A tryptophan, the only one in the binding site, lies in a loop just ahead of a short strand on the target, a bacterial protein of the enoyl-CoA hydratase/isomerase family.

Target sequence: MHQRSGPFFGQIEAGFGAVPGAGGIQHLSRLLGRGRAMEVILSSNDYDAELAERDGWVNRAIPQRELAEFVSALAHRLANFPEAGPVGIKRRINDVSLAPVADVRTDAALFQQTIREPRAQARTGELLEGGMQTRGELERDFGPALGRLKS

Starting minibinder, 67 residues: GFDRDEIRKLVRIMFPDMDDEEEIEKMVNILSAALEAAENGDSSLAQLLLFMSELSQYSFFRFIYYN

Co-folded model of the target and the binder:
């Protein structure tokens, strides 16, 4: 018998009727590319470790017993390299890939605007009531649960 | 394990624009404590969370695990 455990990924705001405001649009669009970010953010689907790796959300999904050794080996290798290279690379990739503050602020404002809409408030209330009645389902199957909301 | 010089290098790589030596040493102490906790069996998760929060801010590595 094999049971899978580990983190689940997803952007649930669309399911409530809101635009993600905490950086998800900016960061996931850069990380996943346009097509996968569109699917992830619009659908509020749940993604497991294997899908997260396949889509590029994470570099690797690693068996838990192997994680410490893998991370340690990578960290030791980076610490062995002459410092100027890795430092410069990190700085340049940051400059290319991090979102401008103004764009993040725009998304935060859209989140505030959309989450306050009457339908978004109603769906949030409905989910909380349903969650009290279907706790296990909501903890593991947010996408389907959000799709079943009537509001 | 990691010696302190290795940890300082990792901190400088994680935060390439951090010039304040006092701030760098604070981060070195934090990372060192997390790694020591992981070595003592307290939590490999604590070590992972520290690495994920500092290395994976869209700029380094993102790892997850499964059973």
């Amino acid at each position: 018998m094999h049971q899978r455990s580990g983190p689940f990924f997803g952007q649930i705001e669309a399911g409530f009727g809101a635009v993600p405001g905490a950086g998800g649009i900016q960061h996931l669009s850069r990380l996943l590319g346009r097509g996968r970010a569109m699917e992830v953010i619009l659908s509020s689907n749940d993604y497991d470790a294997e899908l997260a790796e396949r889509d590029g959300w994470v570099n690797r999904a690693i068996p838990q017993r192997e994680l410490a050794e893998f991370v340690s080996a990578l960290a030791h290798r980076l610490a062995n390299f002459p410092e100027a290279g890795p430092v410069g690379i990190k700085r340049r990739i940051n400059d290319v890939s991090l979102a401008p503050v103004a764009d993040v602020r725009t998304d935060a404002a859209l989140f505030q605007q959309t989450i306050r809409e009457p339908r978004a408030q109603a769906r949030t209330g409905e989910l909380l009531e349903g969650g009290m009645q279907t706790r296990g389902e909501l903890e593991r199957d947010f996408g389907p649960a959000l799709g079943r909301l009537k509001s | 394990g990691f010696d302190r010089d290795e940890i300082r290098k990792l901190v400088r790589i994680m935060f390439p624009d951090m010039d304040d030596e006092e701030e760098i040493e604070k981060m070195v102490n934090i990372l060192s404590a997390a790694l020591e906790a992981a070595e003592n069996g307290d939590s490999s998760l604590a070590q992972l969370l520290l690495f994920m929060s500092e290395l994976s801010q869209y700029s380094f590595f993102r790892f997850i695990y499964y059973n």

Beside this residue, Trp57, the target's strand from Arg60 to Pro63 pairs with the binder's C-terminal strand, while the binder's first helix rests against target Ala75, Ala79 and Pro86. All structures and outcomes here are computed, not measured. Each mutant alters the template, meaning the best binder so far.

## I13P/Y58R/Y65R

In the starting binder, Ile13 lies against target Pro86, Tyr58 against target Leu98, and Tyr65 against target Gln64 and Leu67. The model suggests that I13P/Y58R/Y65R leaves affinity far lower than before. No reliable complex emerges. Proline may distort the first helix, although two aromatic contacts are also replaced.

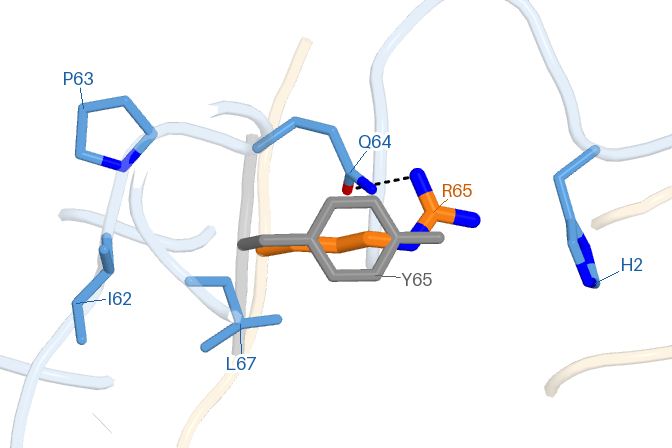
Y65R near target His2, Ile62, Pro63, Gln64 and Leu67, with the old side chain gray, the new one orange and target residues blue. Throughout, dashed lines are the polar contacts of just the one model drawn; a bond that most other predictions lack is treated as absent in the text.

## K9I/I13K/N67T

Binder Lys9 hydrogen-bonds to the backbone of target Ala79, Ile13 meets target Pro86, and Asn67 bonds to target Ser5. In the K9I/I13K/N67T mutant, predicted recognition is far poorer than in the template. The binder cannot be placed with confidence, perhaps because a charge enters a nonpolar patch while two hydrogen-bonding side chains are exchanged.

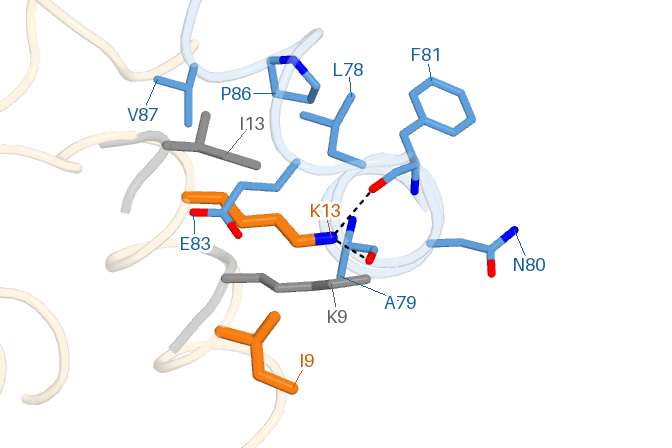
I13K and K9I near target Leu78, Ala79, Glu83 and Pro86.

## A38L/Q57H/R62N

Binder Ala38 has no steady partner, Gln57 grazes target Leu98, and Arg62 lies against target Leu31 and Val58 while bonding to Asn59. When A38L/Q57H/R62N is applied, contact with the target should strengthen, and this mutant becomes the template.

The binder shifts, and its Leu38 reaches target Leu67, Ala68 and Val71. His57 and Asn62 touch the target only lightly, and binder Phe61, Phe63 and Ile64 each lose some packing. The leucine's new hydrophobic contact plausibly outweighs these losses, though its effect is not isolated.

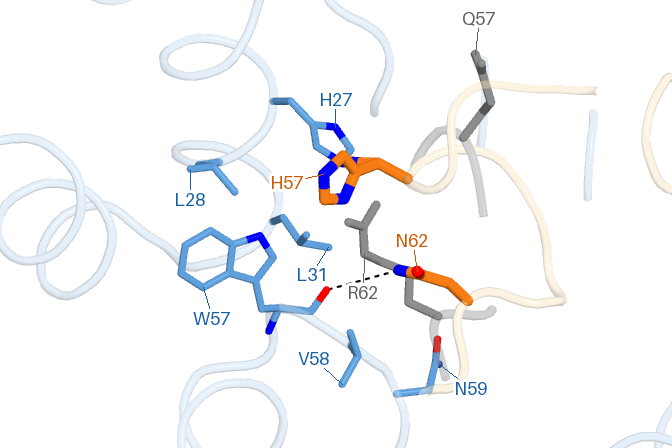
R62N and Q57H near target His27, Leu31, Trp57, Val58 and Asn59.

## I13R/Y65K

Binder Ile13 still rests on target Pro86, whereas Tyr65 now lacks a steady contact. Predicted binding with I13R/Y65K worsens sharply. No dependable arrangement is found, and a long, charged side chain at position 13 probably suits the proline ring poorly.

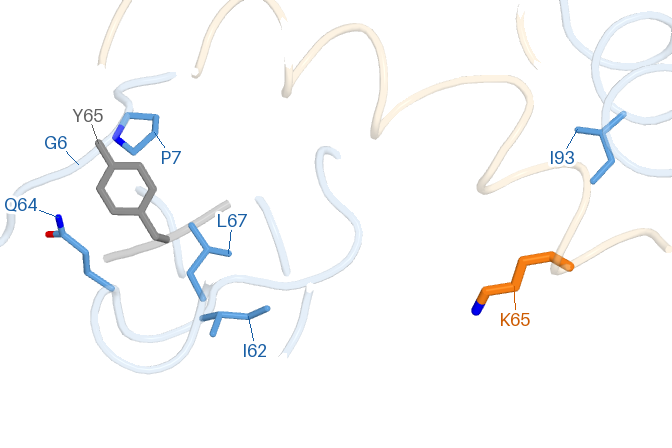
Y65K, laid onto the template's pose, near target Pro7, Gln64 and Leu67.

## H57Q/F63W/Y66L

Binder His57 brushes target His27, Phe63 sits among target Asn59, Arg60, Phe70 and Leu74, and Tyr66 pairs with the backbone of target Ile62. According to the structural model, H57Q/F63W/Y66L leaves binding essentially unaffected, so the template stays.

Gln57 meets target Leu98, Trp63 moves to target Leu67 and Val71, and Leu66 adds a backbone bond to target Gln64. Gains and losses appear to cancel.

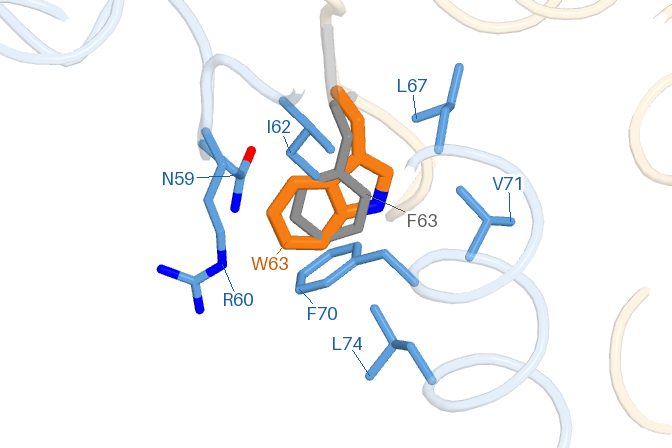
F63W near target Asn59, Leu67, Phe70, Val71 and Leu74.

## I13G/H57P/F63H

These changes replace Ile13 on target Pro86, His57 near target His27, and Phe63 beside target Phe70 and Leu74. The model suggests that I13G/H57P/F63H leaves affinity much lower. It yields no trustworthy complex. Glycine removes a packing side chain, proline constrains the loop and histidine adds polarity, so any of them could contribute.

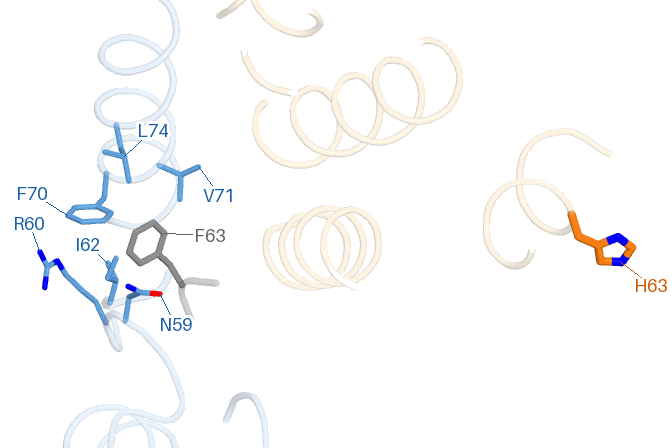
F63H, laid onto the template's pose, near target Ile62, Phe70 and Leu74.

## Y58F/F61R

Binder Tyr58 contacts target Leu98 and bonds through its backbone to target Lys90, while Phe61 just reaches target Ala75. In the Y58F/F61R mutant, computed recognition is about equal to that of the template, which is retained.

Phe58 grazes target Lys90, and Arg61 finds no lasting partner. New contacts elsewhere may compensate, including a backbone bond between binder Asn62 and target Arg60.

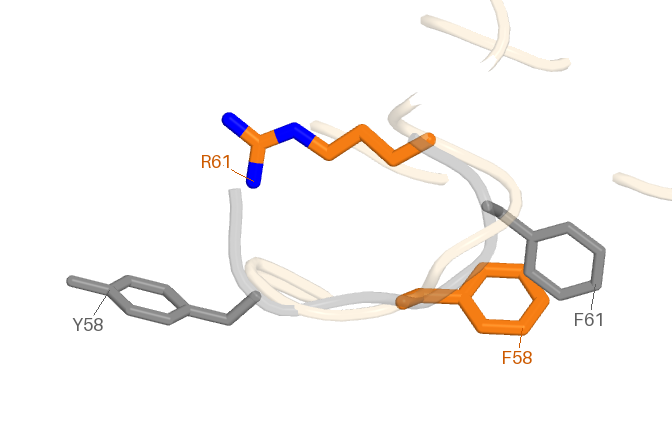
Y58F and F61R, with the old binder laid onto the new pose and no target residue close enough to draw.

## L10M/E39R/G41S

Binder Leu10 covers target Ala75 and Ala79, while Glu39 and Gly41 skim target Ala68 and Gln64, respectively. When L10M/E39R/G41S is applied, contact is expected to weaken greatly. The binder's position becomes uncertain, leaving no contacts to explain why. Methionine may fit the alanines less well, or the loop may need glycine's flexibility.

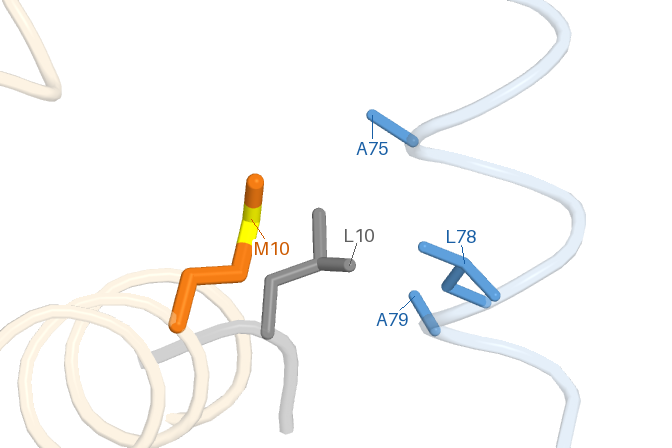
L10M near target Ala75, Leu78 and Ala79.

## I13V/D17Q/E39T

Binder Ile13 touches target Pro86, Asp17 forms a salt bridge with target Arg91, and Glu39 skims target Ala68. Modelled binding with I13V/D17Q/E39T worsens. Val13 contacts target Pro86 and Val87, but Gln17 hardly reaches Arg91 of the target, making the lost charge pair a likely cause.

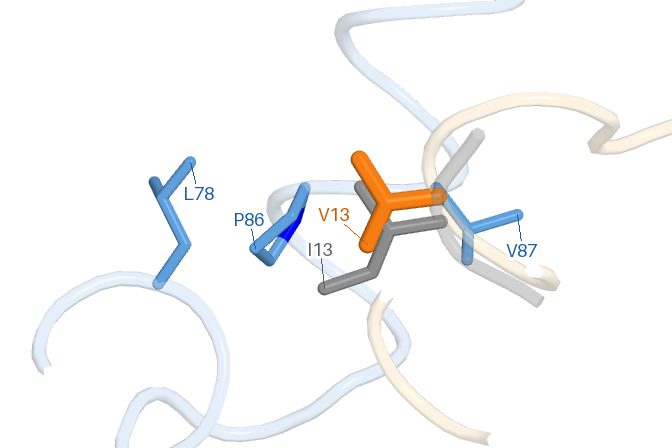
I13V near target Leu78, Pro86 and Val87.

## Y65F/N67Q

Binder Tyr65 has no steady partner, and Asn67 only brushes target Gln64. According to the structural model, Y65F/N67Q leaves binding about the same, and neither change is kept. Phe65 settles against target Gln64 and Leu67, but binder Phe63 loses target Leu74, possibly an even trade.

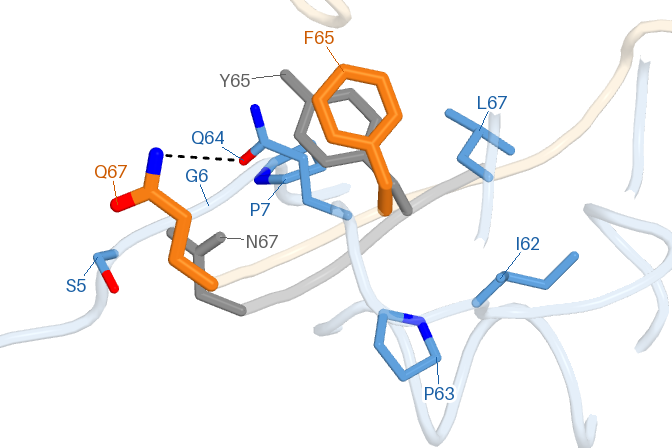
Y65F and N67Q near target Ser5, Pro7, Gln64 and Leu67.

## F60L/F63Y

Binder Phe60 leans on target Leu78, and Phe63 on target Asn59, Arg60, Phe70 and Leu74. The model suggests that F60L/F63Y leaves affinity higher than before, and both changes enter the template.

Leu60 keeps its partner, while Tyr63 preserves the ring's contacts and adds target Ile62. Elsewhere, binder Asn62, Tyr66 and Asn67 gain contacts with target Val58, Arg4 and Ser5, respectively. The pair of changes may seat the whole C-terminal segment better.

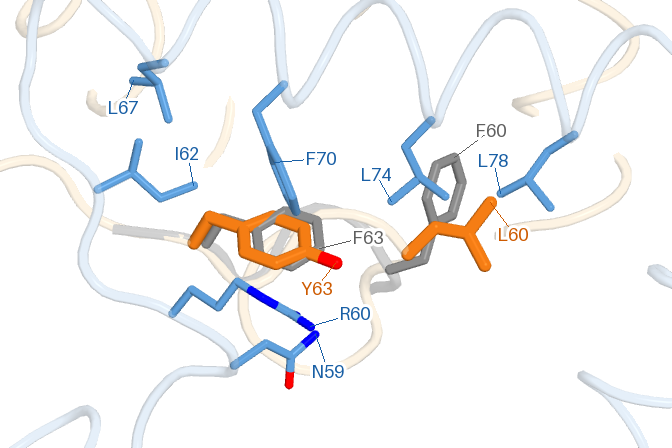
F63Y and F60L near target Arg60, Ile62, Phe70, Leu74 and Leu78.

## L38A/N62Q/Y63F

Binder Leu38 covers target Leu67, Ala68 and Val71, Asn62 bonds to the backbone of target Trp57, and Tyr63 lies between the target's strand and helix. In the L38A/N62Q/Y63F mutant, predicted recognition is poorer than in the template.

Ala38 makes no steady contact and Gln62 loses the Trp57 bond, whereas Phe63 retains the ring's partners. The first two changes therefore seem the likelier causes.

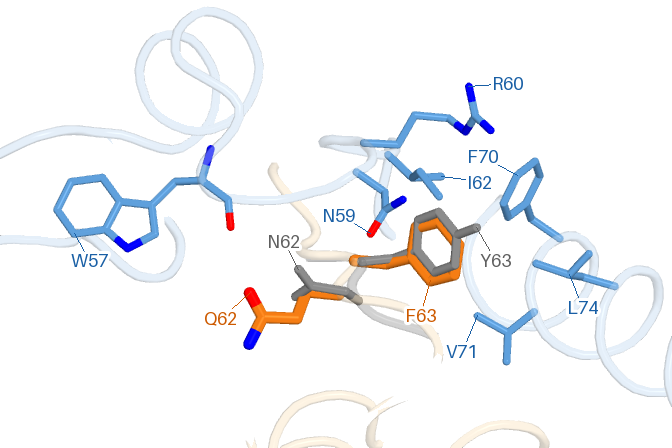
Y63F and N62Q near target Trp57, Asn59, Phe70 and Leu74.

## L38H/F61V

Two binder residues share one target helix, Leu38 touching target Leu67, Ala68 and Val71, and Phe61 touching target Val71, Leu74 and Ala75. When L38H/F61V is applied, modelled contact should weaken markedly. Both replacements only graze the target. Histidine is probably too polar for this surface, and valine too short to cover it.

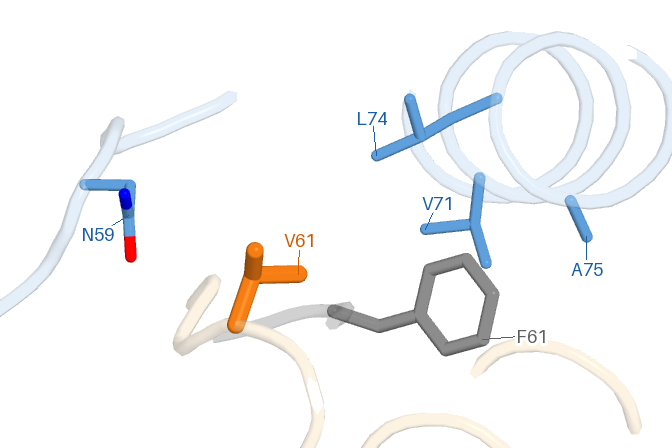
F61V near target Asn59, Val71, Leu74 and Ala75.

## S43F/S44E/I64T

Binder Ser43 touches target Gln64, Ser44 has no steady partner, and Ile64 contacts target Pro7, Phe9, Val58 and Ala61. Predicted binding with S43F/S44E/I64T improves, and all three changes are carried forward.

Phe43 extends to target Leu67, while Glu44 stays unengaged. Thr64 exchanges target Pro7 for Ala49 and preserves the strand pairing. Added aromatic packing could explain the gain, but cannot be separated from the other changes.

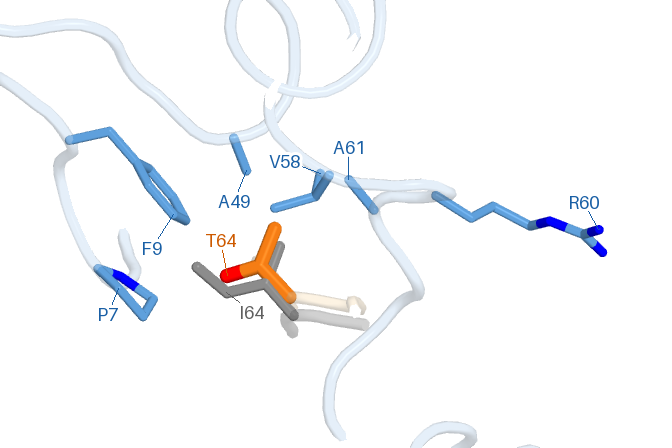
I64T near target Pro7, Phe9, Ala49, Val58 and Ala61.

## R12M/I13A

Binder Arg12 lies against target Glu83, and Ile13 now spans target Leu78 and Pro86. According to the structural model, R12M/I13A greatly decreases binding. No convincing complex forms. Alanine is probably too small to bridge these nonpolar residues, and methionine removes a positive charge beside the glutamate.

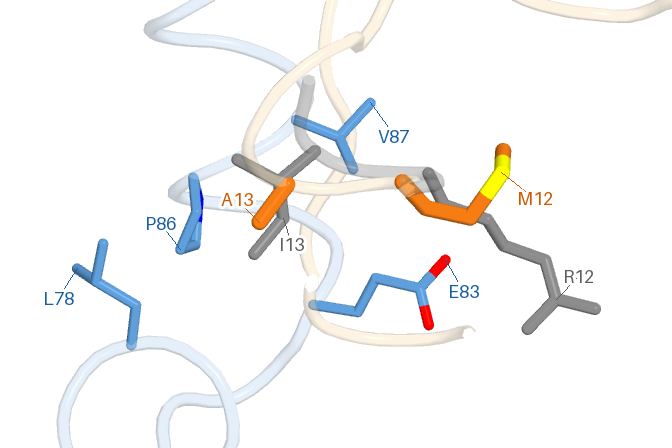
I13A and R12M, laid onto the template's pose, near target Leu78, Glu83 and Pro86.

## F2L/E44Y

Binder Phe2 rests on target Ser72, Ala75 and His76, while Glu44 has no steady contact. The model suggests that F2L/E44Y leaves affinity far lower than before.

Leu2 loses target Ser72, and Tyr44 gains no partner. Binder Gly1 also loses its bond to target His76, and binder His57 and Tyr58 lose packing, despite small gains elsewhere. The phenyl ring may steady the N-terminus, although an indirect effect of Tyr44 remains possible.

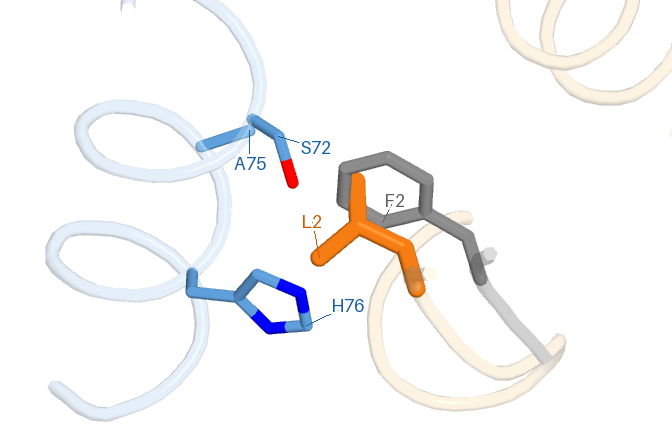
F2L near target Ser72, Ala75 and His76.

## I13Q/N62Y

Binder Ile13 contacts target Leu78 and Pro86, and Asn62 follows the target loop from Trp57 to Asn59. In the I13Q/N62Y mutant, computed recognition is much poorer than in the template. The binder finds no reliable placement. Glutamine may be too polar for its patch, and tyrosine is unlikely to reproduce asparagine's short-reaching hydrogen bond.

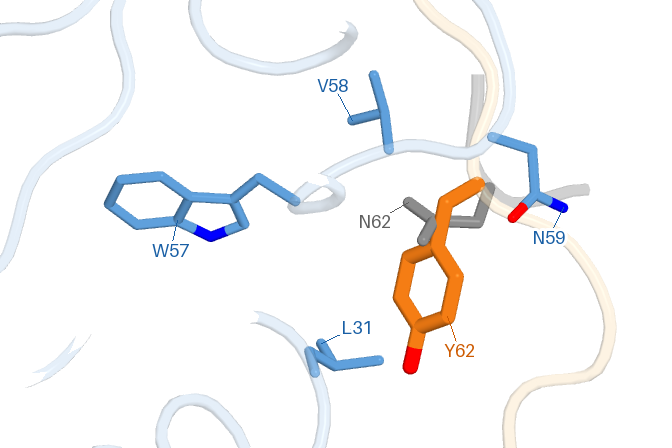
N62Y near target Leu31, Trp57, Val58 and Asn59.

## Y63W/Y65V

Binder Tyr63 contacts target Asn59, Arg60, Ile62, Phe70 and Leu74, while Tyr65 now covers target Pro7, Gln64 and Leu67. When Y63W/Y65V is applied, contact is predicted to weaken substantially.

Trp63 trades target Asn59 and Leu74 for Leu67 and Val71, Val65 loses target Pro7, and binder Phe61 leaves target Ala75. Because tryptophan is tolerated in H57Q/F63W/Y66L, the loss may reflect the smaller valine or the different template.

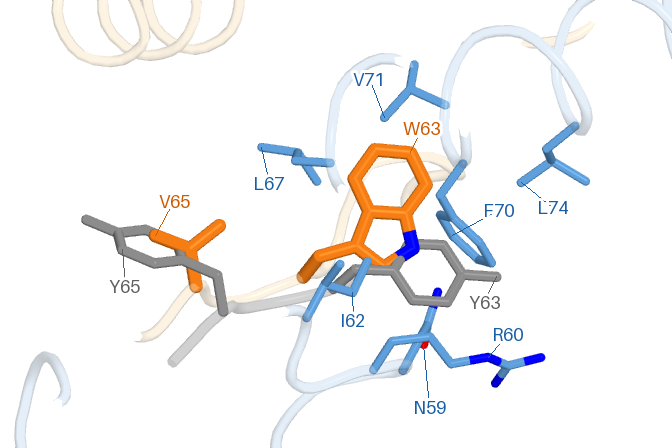
Y63W and Y65V near target Asn59, Ile62, Leu67, Phe70 and Leu74.

## The resulting interface

The best design is the S43F/S44E/I64T mutant, which also inherits A38L/Q57H/R62N and F60L/F63Y. Its interface is modelled with confidence, and its predicted binding is far better than that of the starting binder.

Final sequence: GFDRDEIRKLVRIMFPDMDDEEEIEKMVNILSAALEALENGDFELAQLLLFMSELSHYSLFNYTYYN

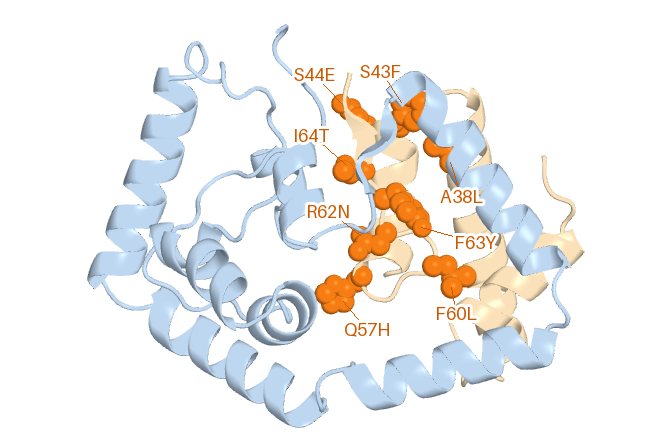
The final complex, with the target pale blue, the binder pale orange and side chains that differ from the start as orange spheres.

The predictions favor a binder that combines backbone pairing along target Arg60, Ile62 and Gln64 with hydrophobic coverage of the neighboring helices. Since every mutant combines changes, preferences at single positions remain inferences.

In the binder's N-terminal region, the favored residues are an aromatic Phe2 against target His76, Leu10 over the two target alanines, a branched, nonpolar Ile13 between target Leu78 and Pro86, and an acidic Asp17 facing target Arg91. Binder Leu38, Phe43 and Phe61 supply large hydrophobic side chains along the target helix from Leu67 to Ala75. Around the paired strand, the models favor binder Asn62 for its bond to target Trp57, Tyr63 beside target Phe70, and an aromatic ring at binder position 65, while position 64 accommodates isoleucine or threonine.

The clearest thing to avoid is a charged, polar, very small or helix-breaking residue at binder position 13, since every such mutant lacks a reliable predicted complex. The predictions also discourage neutralizing binder Asp17, making position 38 small or polar, and shortening the rings at positions 2, 61 and 65 where they lie against the target.